The site on this target, a resolvase/invertase-type recombinase catalytic domain-containing protein from Amycolatopsis, poses a problem of mixed chemistry. Aromatic and aliphatic side chains lie among charges and exposed backbone groups, so a binder must cover nonpolar surface without stranding polar atoms that would otherwise bond to water.

Target sequence: MTEMTWLYNPAERGQSAEAWAIYRELFTKGITAAYIDLNDIGWNGDRQLSLRNFAALWRTYAAAGARHLVVFGGAADGEVAREYAALVPDAVLTVRRV

The starting design is a 71-residue minibinder: MLSEEEKEKLIRIALQLQRNLRNMGYTGKEIMELIEKMADEDDDEGISYADIAEVIEENKDEEEFKLFRED

Every structure and binding effect described here is predicted by computation, not measured. Each variant makes one or two swaps in the binder and is compared with the working design, the best found up to that point.

## Variant 1: position 41

Glu41Ala leaves predicted binding about the same. Neither side chain makes steady contact with the target from this spot on the binder's second helix, so the lost carboxylate appears dispensable. The starting sequence remains the working design.

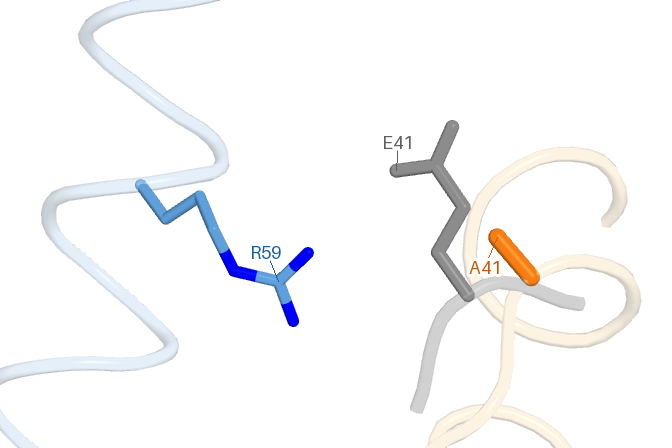
Glu41Ala near target Arg59, with the old side chain gray, the new one orange and target residues blue. The close-ups each come from a single predicted structure, whose polar contacts are dashed; only those that persist from model to model count as bonds in the text.

## Variant 2: positions 19 and 46

Arg19Asp/Gly46Phe is level with the working design by the score. In the first helix, Arg19 lies against target Trp20, whereas Asp19 hydrogen-bonds to target Tyr35. The loop residue Phe46 rests on target Leu49 and Arg52, where glycine offers almost no contact. These new interactions bring no net gain, and the pair is dropped.

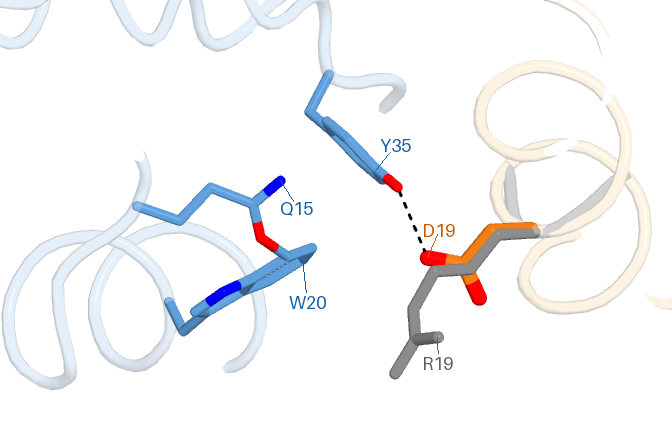
Arg19Asp with target Gln15, Trp20 and Tyr35.

## Variant 3: position 26

Tyr26Arg makes no real difference to the prediction. In the loop after the first helix, both residues lean on target Ala64 and hydrogen-bond to its backbone. A long side chain with a hydrogen-bond donor can apparently stand in for the phenol, but tyrosine stays.

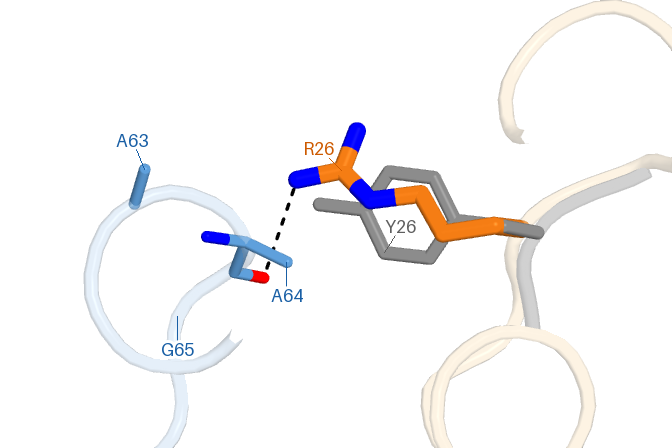
Tyr26Arg with target Ala63, Ala64 and Gly65.

## Variant 4: positions 9 and 20

Lys9Arg/Asn20Glu comes out behind in the prediction. Position 9 moves from target Trp43 to Ile41, Gly42 and Leu49. Glu20 keeps the hydrogen bond to the backbone of target Tyr35 but trades the one to Tyr61 for Tyr23, and binder Gln16 loses its bond to the target's Asp37 backbone. A charge may be costly among these rings, though either swap could be responsible. Neither is kept.

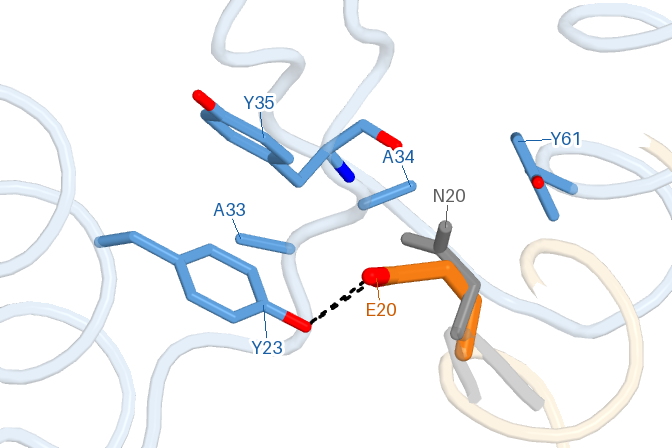
Asn20Glu with target Tyr23, Ala34, Tyr35 and Tyr61.

## Variant 5: positions 13 and 17

With Ile13Gln/Leu17Pro, predicted binding is far weaker. Originally Ile13 covers target Trp43, and Leu17 sits against target Leu57, Thr60 and Tyr61; the variant cannot be placed on the target with confidence. Proline probably disturbs the first helix, while glutamine makes its nonpolar face more polar. Their shares cannot be separated, and both are rejected.

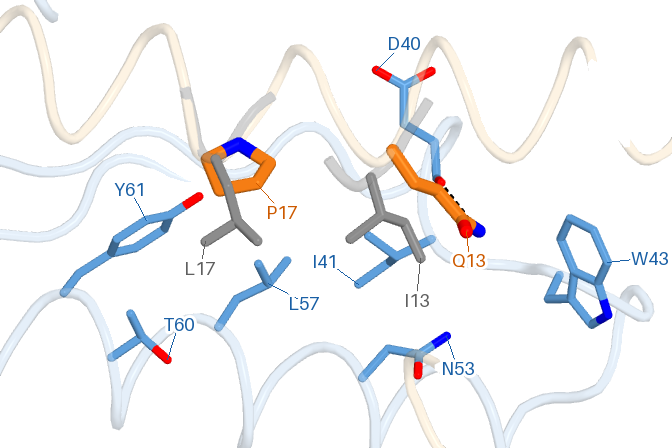
Ile13Gln/Leu17Pro with target residues including Trp43, Leu57, Thr60 and Tyr61.

## Variant 6: positions 9 and 16

With Lys9Leu/Gln16Ala, the modelled interface improves. Lys9 touches only target Trp43, whereas Leu9 also reaches Ile41 and Gly42, a largely nonpolar patch that plausibly suits an uncharged hydrocarbon. Ala16 gives up the hydrogen bond to the target's Asp37 backbone and only grazes Tyr61, while binder Met24 gains contact with target Ala64. The credit belongs to the pair, and both swaps enter the working design.

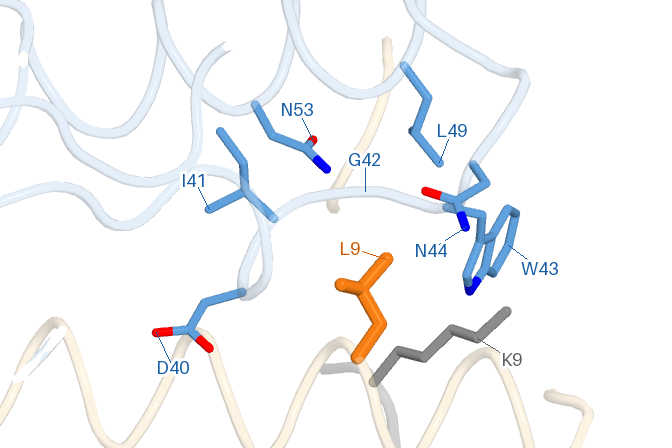
Lys9Leu with target residues including Ile41, Gly42, Trp43 and Leu49.

## Variant 7: position 26

Tyr26Ile is inferior by the score. Isoleucine still touches target Ala64, but its side chain cannot donate a hydrogen bond to that backbone. Since arginine preserves both the bond and the outcome, a donor seems useful here. Binder Leu9 also loses target Gly42 and Trp43, which may contribute. Tyr26 is retained.

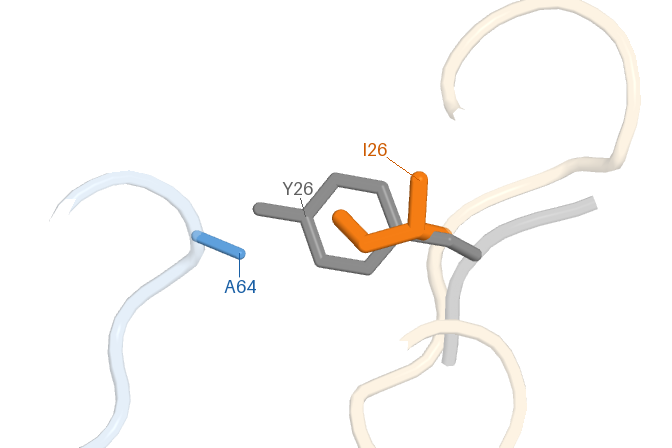
Tyr26Ile with target Ala64.

## Variant 8: positions 12 and 24

Arg12Lys/Met24Asp falls far behind in the prediction. Lysine preserves arginine's contact with target Asp40. Met24, however, spreads across target Thr32, Ala34, Tyr61, Ala64 and Ala66, while Asp24 merely brushes Phe27, Thr32 and Ala33. A short carboxylate in this mostly nonpolar hollow is the likelier culprit, although it is not tested alone. The pair is discarded.

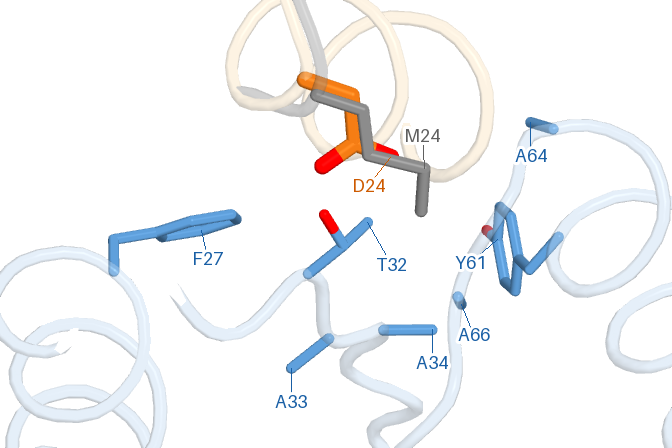
Met24Asp with target residues including Thr32, Ala34, Tyr61, Ala64 and Ala66.

## Variant 9: position 45

Under Glu45Phe, predicted binding holds steady. The binder's loop glutamate scarcely meets target Arg52, while phenylalanine lies along target Ala55, Ala56 and Arg59. As with Phe46, an added ring in this loop finds contacts without an evident advantage, and it is not adopted.

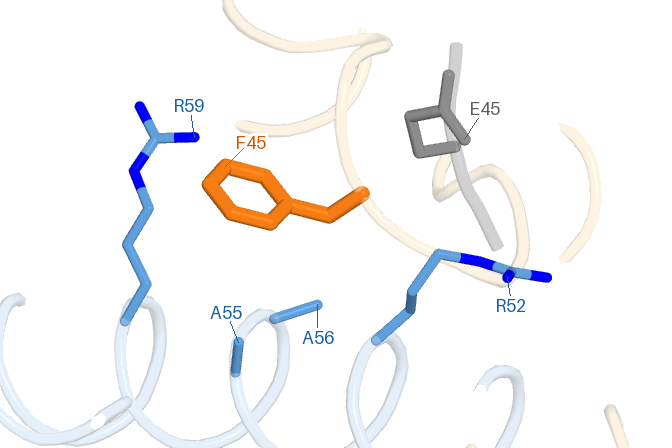
Glu45Phe with target Arg52, Ala55, Ala56 and Arg59, the old binder laid onto the new pose.

## Variant 10: position 9

Leu9Gln makes predicted binding weaker. Glutamine hydrogen-bonds to the backbone of target Ile41 but loses leucine's contacts with Gly42 and Trp43. This single swap suggests that nonpolar coverage is worth more here than a new hydrogen bond, and supports a role for leucine in variant 6. Leu9 stays.

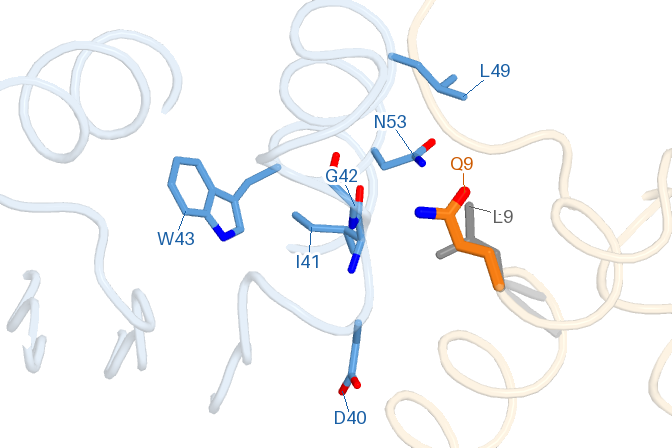
Leu9Gln with target residues including Ile41, Gly42 and Trp43.

## Variant 11: positions 20 and 47

With Asn20Leu/Ile47His, the modelled interface deteriorates sharply. Leu20 nestles against target Tyr23, Ala34 and Tyr61, but cannot reproduce asparagine's hydrogen bonds to Tyr61 and the Tyr35 backbone. In the binder's loop, His47 keeps isoleucine's contact with target Asn53 and adds Leu49. Polar groups left unpaired around position 20 could explain the loss, though histidine may share the blame. Neither swap is carried forward.

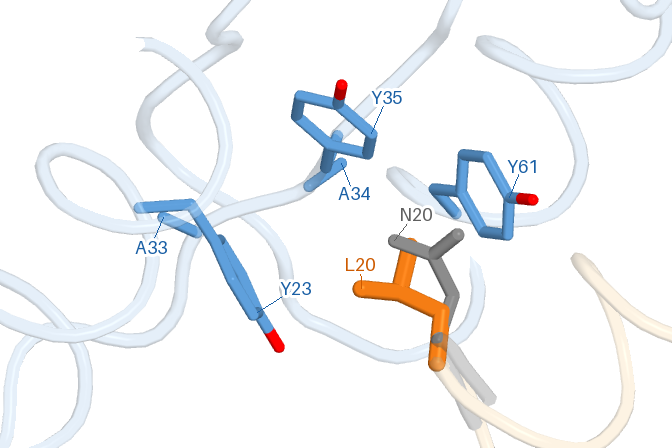
Asn20Leu with target Tyr23, Ala34, Tyr35 and Tyr61.

## Variant 12: position 23

Asn23Met comes out ahead in the prediction. Near the end of the binder's first helix, asparagine hydrogen-bonds to target Tyr23 and touches Phe27. Methionine surrenders that bond but lies against Tyr23, Arg24 and Phe27; its flexible, polarizable side chain probably fits the two rings better. Further along the helix, Leu9 gains target Leu49 and Arg12 bonds to the target's Gly42 backbone, although a few other contacts lapse. Met23 joins the working design.

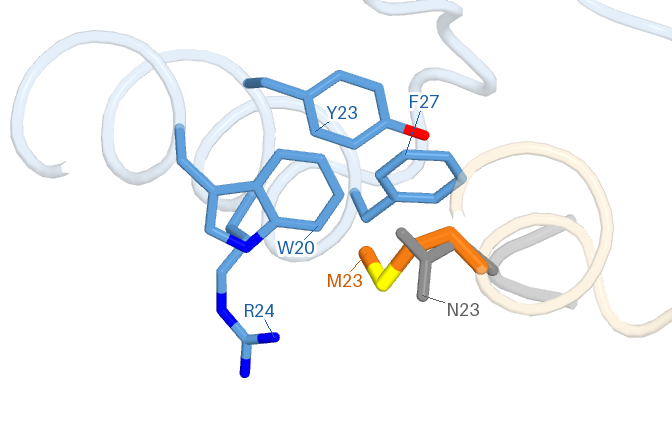
Asn23Met with target Trp20, Tyr23, Arg24 and Phe27.

## Variant 13: position 49

Tyr49Met is far inferior by the score. From the binder's third helix, Tyr49 lies over target Arg52, Asn53 and Ala56, hydrogen-bonding to Asn53 and the Arg52 backbone. Methionine makes only glancing contact with target Ala56 and Thr60. This partly polar stretch of helix seems to need both a broad ring and a hydroxyl, so tyrosine is kept.

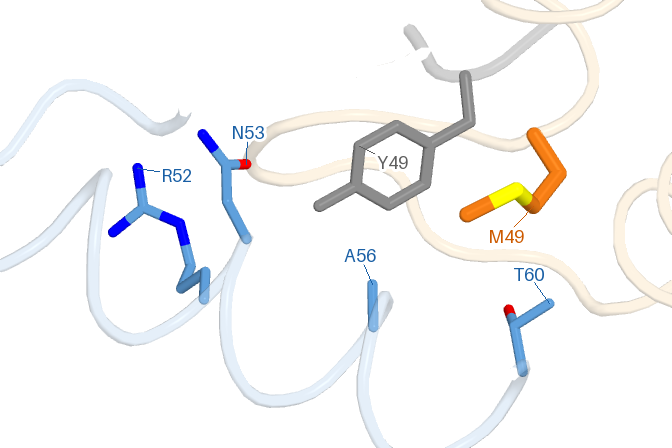
Tyr49Met with target Arg52, Asn53, Ala56 and Thr60.

## Variant 14: position 5

After Glu5Lys, predicted binding is weaker. Glu5, at the start of the first helix, rests on target Trp43, but lysine finds no lasting partner. Binder Leu9 also loses target Gly42, Trp43 and Leu49, suggesting that this end of the helix sits less well. No salt bridge to the target is lost, so the role of charge is unclear. Glu5 remains.

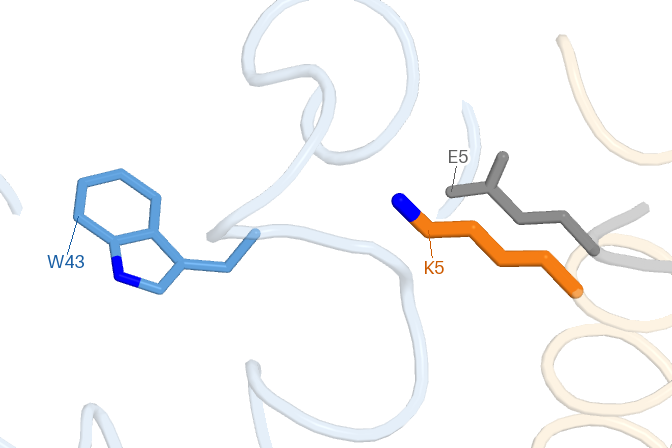
Glu5Lys with target Trp43.

## Variant 15: positions 21 and 23

With Leu21Ala/Met23Gln, the modelled interface deteriorates. Alanine is too short to maintain leucine's contact with target Tyr61. Gln23 touches the same target residues as methionine, Tyr23, Arg24 and Phe27, but presents a polar amide to them. Either the lost bulk or the added polarity could account for the result, and both swaps are set aside.

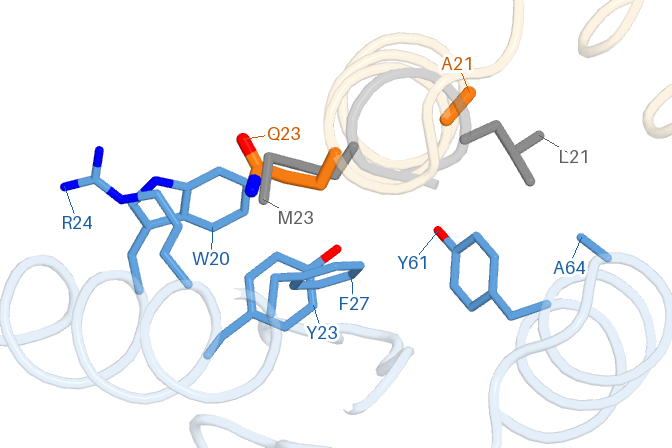
Leu21Ala/Met23Gln with target residues including Tyr23, Arg24, Phe27 and Tyr61.

## Variant 16: position 44

Asp44Ile comes out behind in the prediction. The loop aspartate only skims target Arg52, and isoleucine has no steady partner, so local contacts explain little. A branched, nonpolar residue might alter the loop's shape; distant Leu9 again loses target Gly42, Trp43 and Leu49. The working design keeps Asp44.

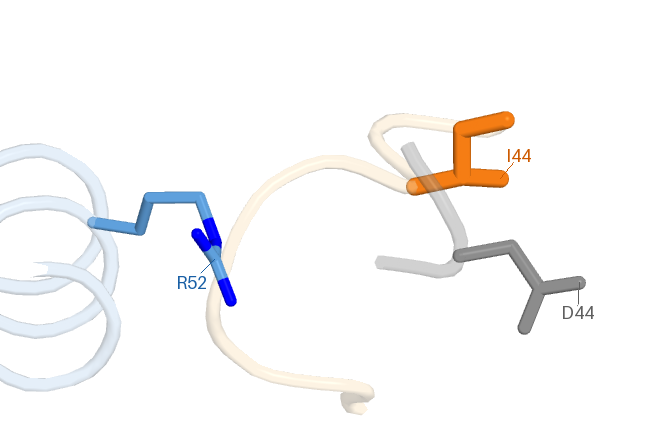
Asp44Ile with target Arg52.

## Variant 17: positions 5 and 20

Glu5Lys/Asn20Ser is inferior by the score. Position 5 again loses target Trp43. Ser20 retains hydrogen bonds to target Tyr23 and the Tyr35 backbone, but lacks asparagine's bond to Tyr61. Because Glu5Lys is unfavorable by itself, this result says little against serine. Neither swap is adopted.

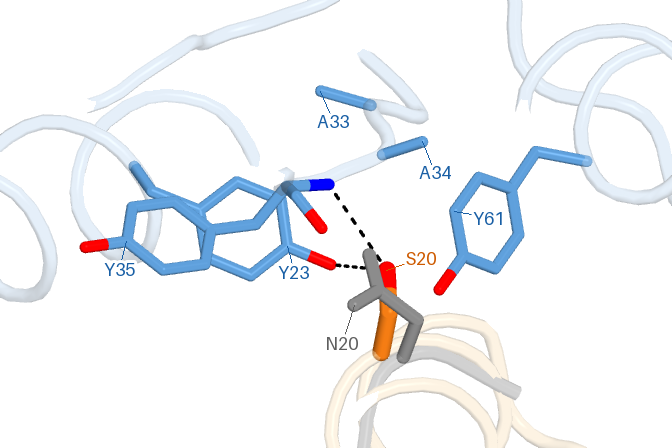
Asn20Ser with target Tyr23, Ala34, Tyr35 and Tyr61.

## Variant 18: position 43

Asp43Asn leaves the prediction essentially unchanged. The binder's loop aspartate forms a salt bridge with target Arg52, whereas the neutral amide makes no steady contact. The ion pair seems to contribute little, perhaps because water competes for it or neighboring acids compensate. With nothing gained, Asp43 stays.

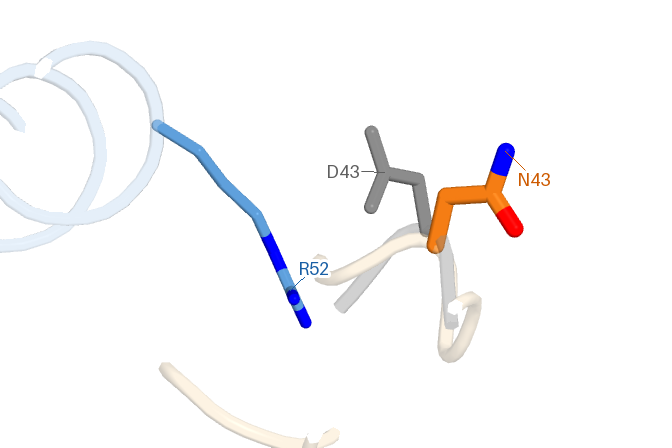
Asp43Asn with target Arg52.

## Variant 19: position 41

For Glu41Leu, predicted binding is weaker. Glutamate lightly touches target Arg59, and leucine makes no steady contact. Alanine is tolerated here in the starting design, so loss of charge alone is an unconvincing explanation. Binder Leu9 once more loses target Gly42, Trp43 and Leu49, but the local contacts do not show why. The swap is rejected.

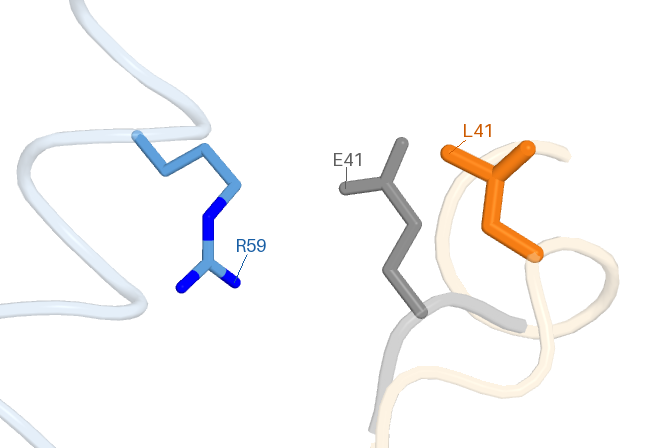
Glu41Leu with target Arg59.

## What the target asks of a binder

The best design overall carries Lys9Leu/Gln16Ala/Asn23Met. It comes out far ahead of the start in the prediction, and its interface is modelled with confidence.

Final sequence: MLSEEEKELLIRIALALQRNLRMMGYTGKEIMELIEKMADEDDDEGISYADIAEVIEENKDEEEFKLFRED

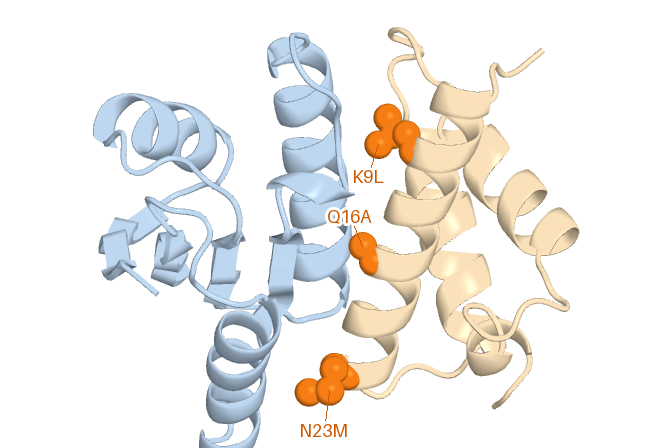
The final complex, with the target pale blue, the binder pale orange and the side chains that differ from the start as orange spheres.

The predictions favor a first helix with a largely nonpolar face. Binder Leu9 covers the target's Ile41, Gly42, Trp43 and Leu49, with Glu5 also on Trp43, and Met23 lies against target Tyr23, Arg24 and Phe27. Binder Leu17, Leu21 and Met24 gather around target Tyr61. These three, along with Ile13 and the small Ala16, are supported only by paired swaps and modelled contacts.

Polar groups are favored where they meet specific partners. Binder Asn20 bonds to target Tyr23, Tyr61 and the Tyr35 backbone, although it too is never changed alone. Position 26 suits a long donor, tyrosine or arginine, for the target's Ala64 backbone, and position 49 suits tyrosine for target Arg52, Asn53 and Ala56.

The predictions argue against glutamine at binder position 9, lysine at 5, isoleucine at 26 and methionine at 49, and probably against proline within the first helix or a carboxylate at 24. Extra hydrophobic bulk at positions 41 and 44 to 46 brings no predicted gain and sometimes a loss. Many unfavorable variants also loosen Leu9's hold on target Trp43, so even a distant swap is worth judging across the whole interface.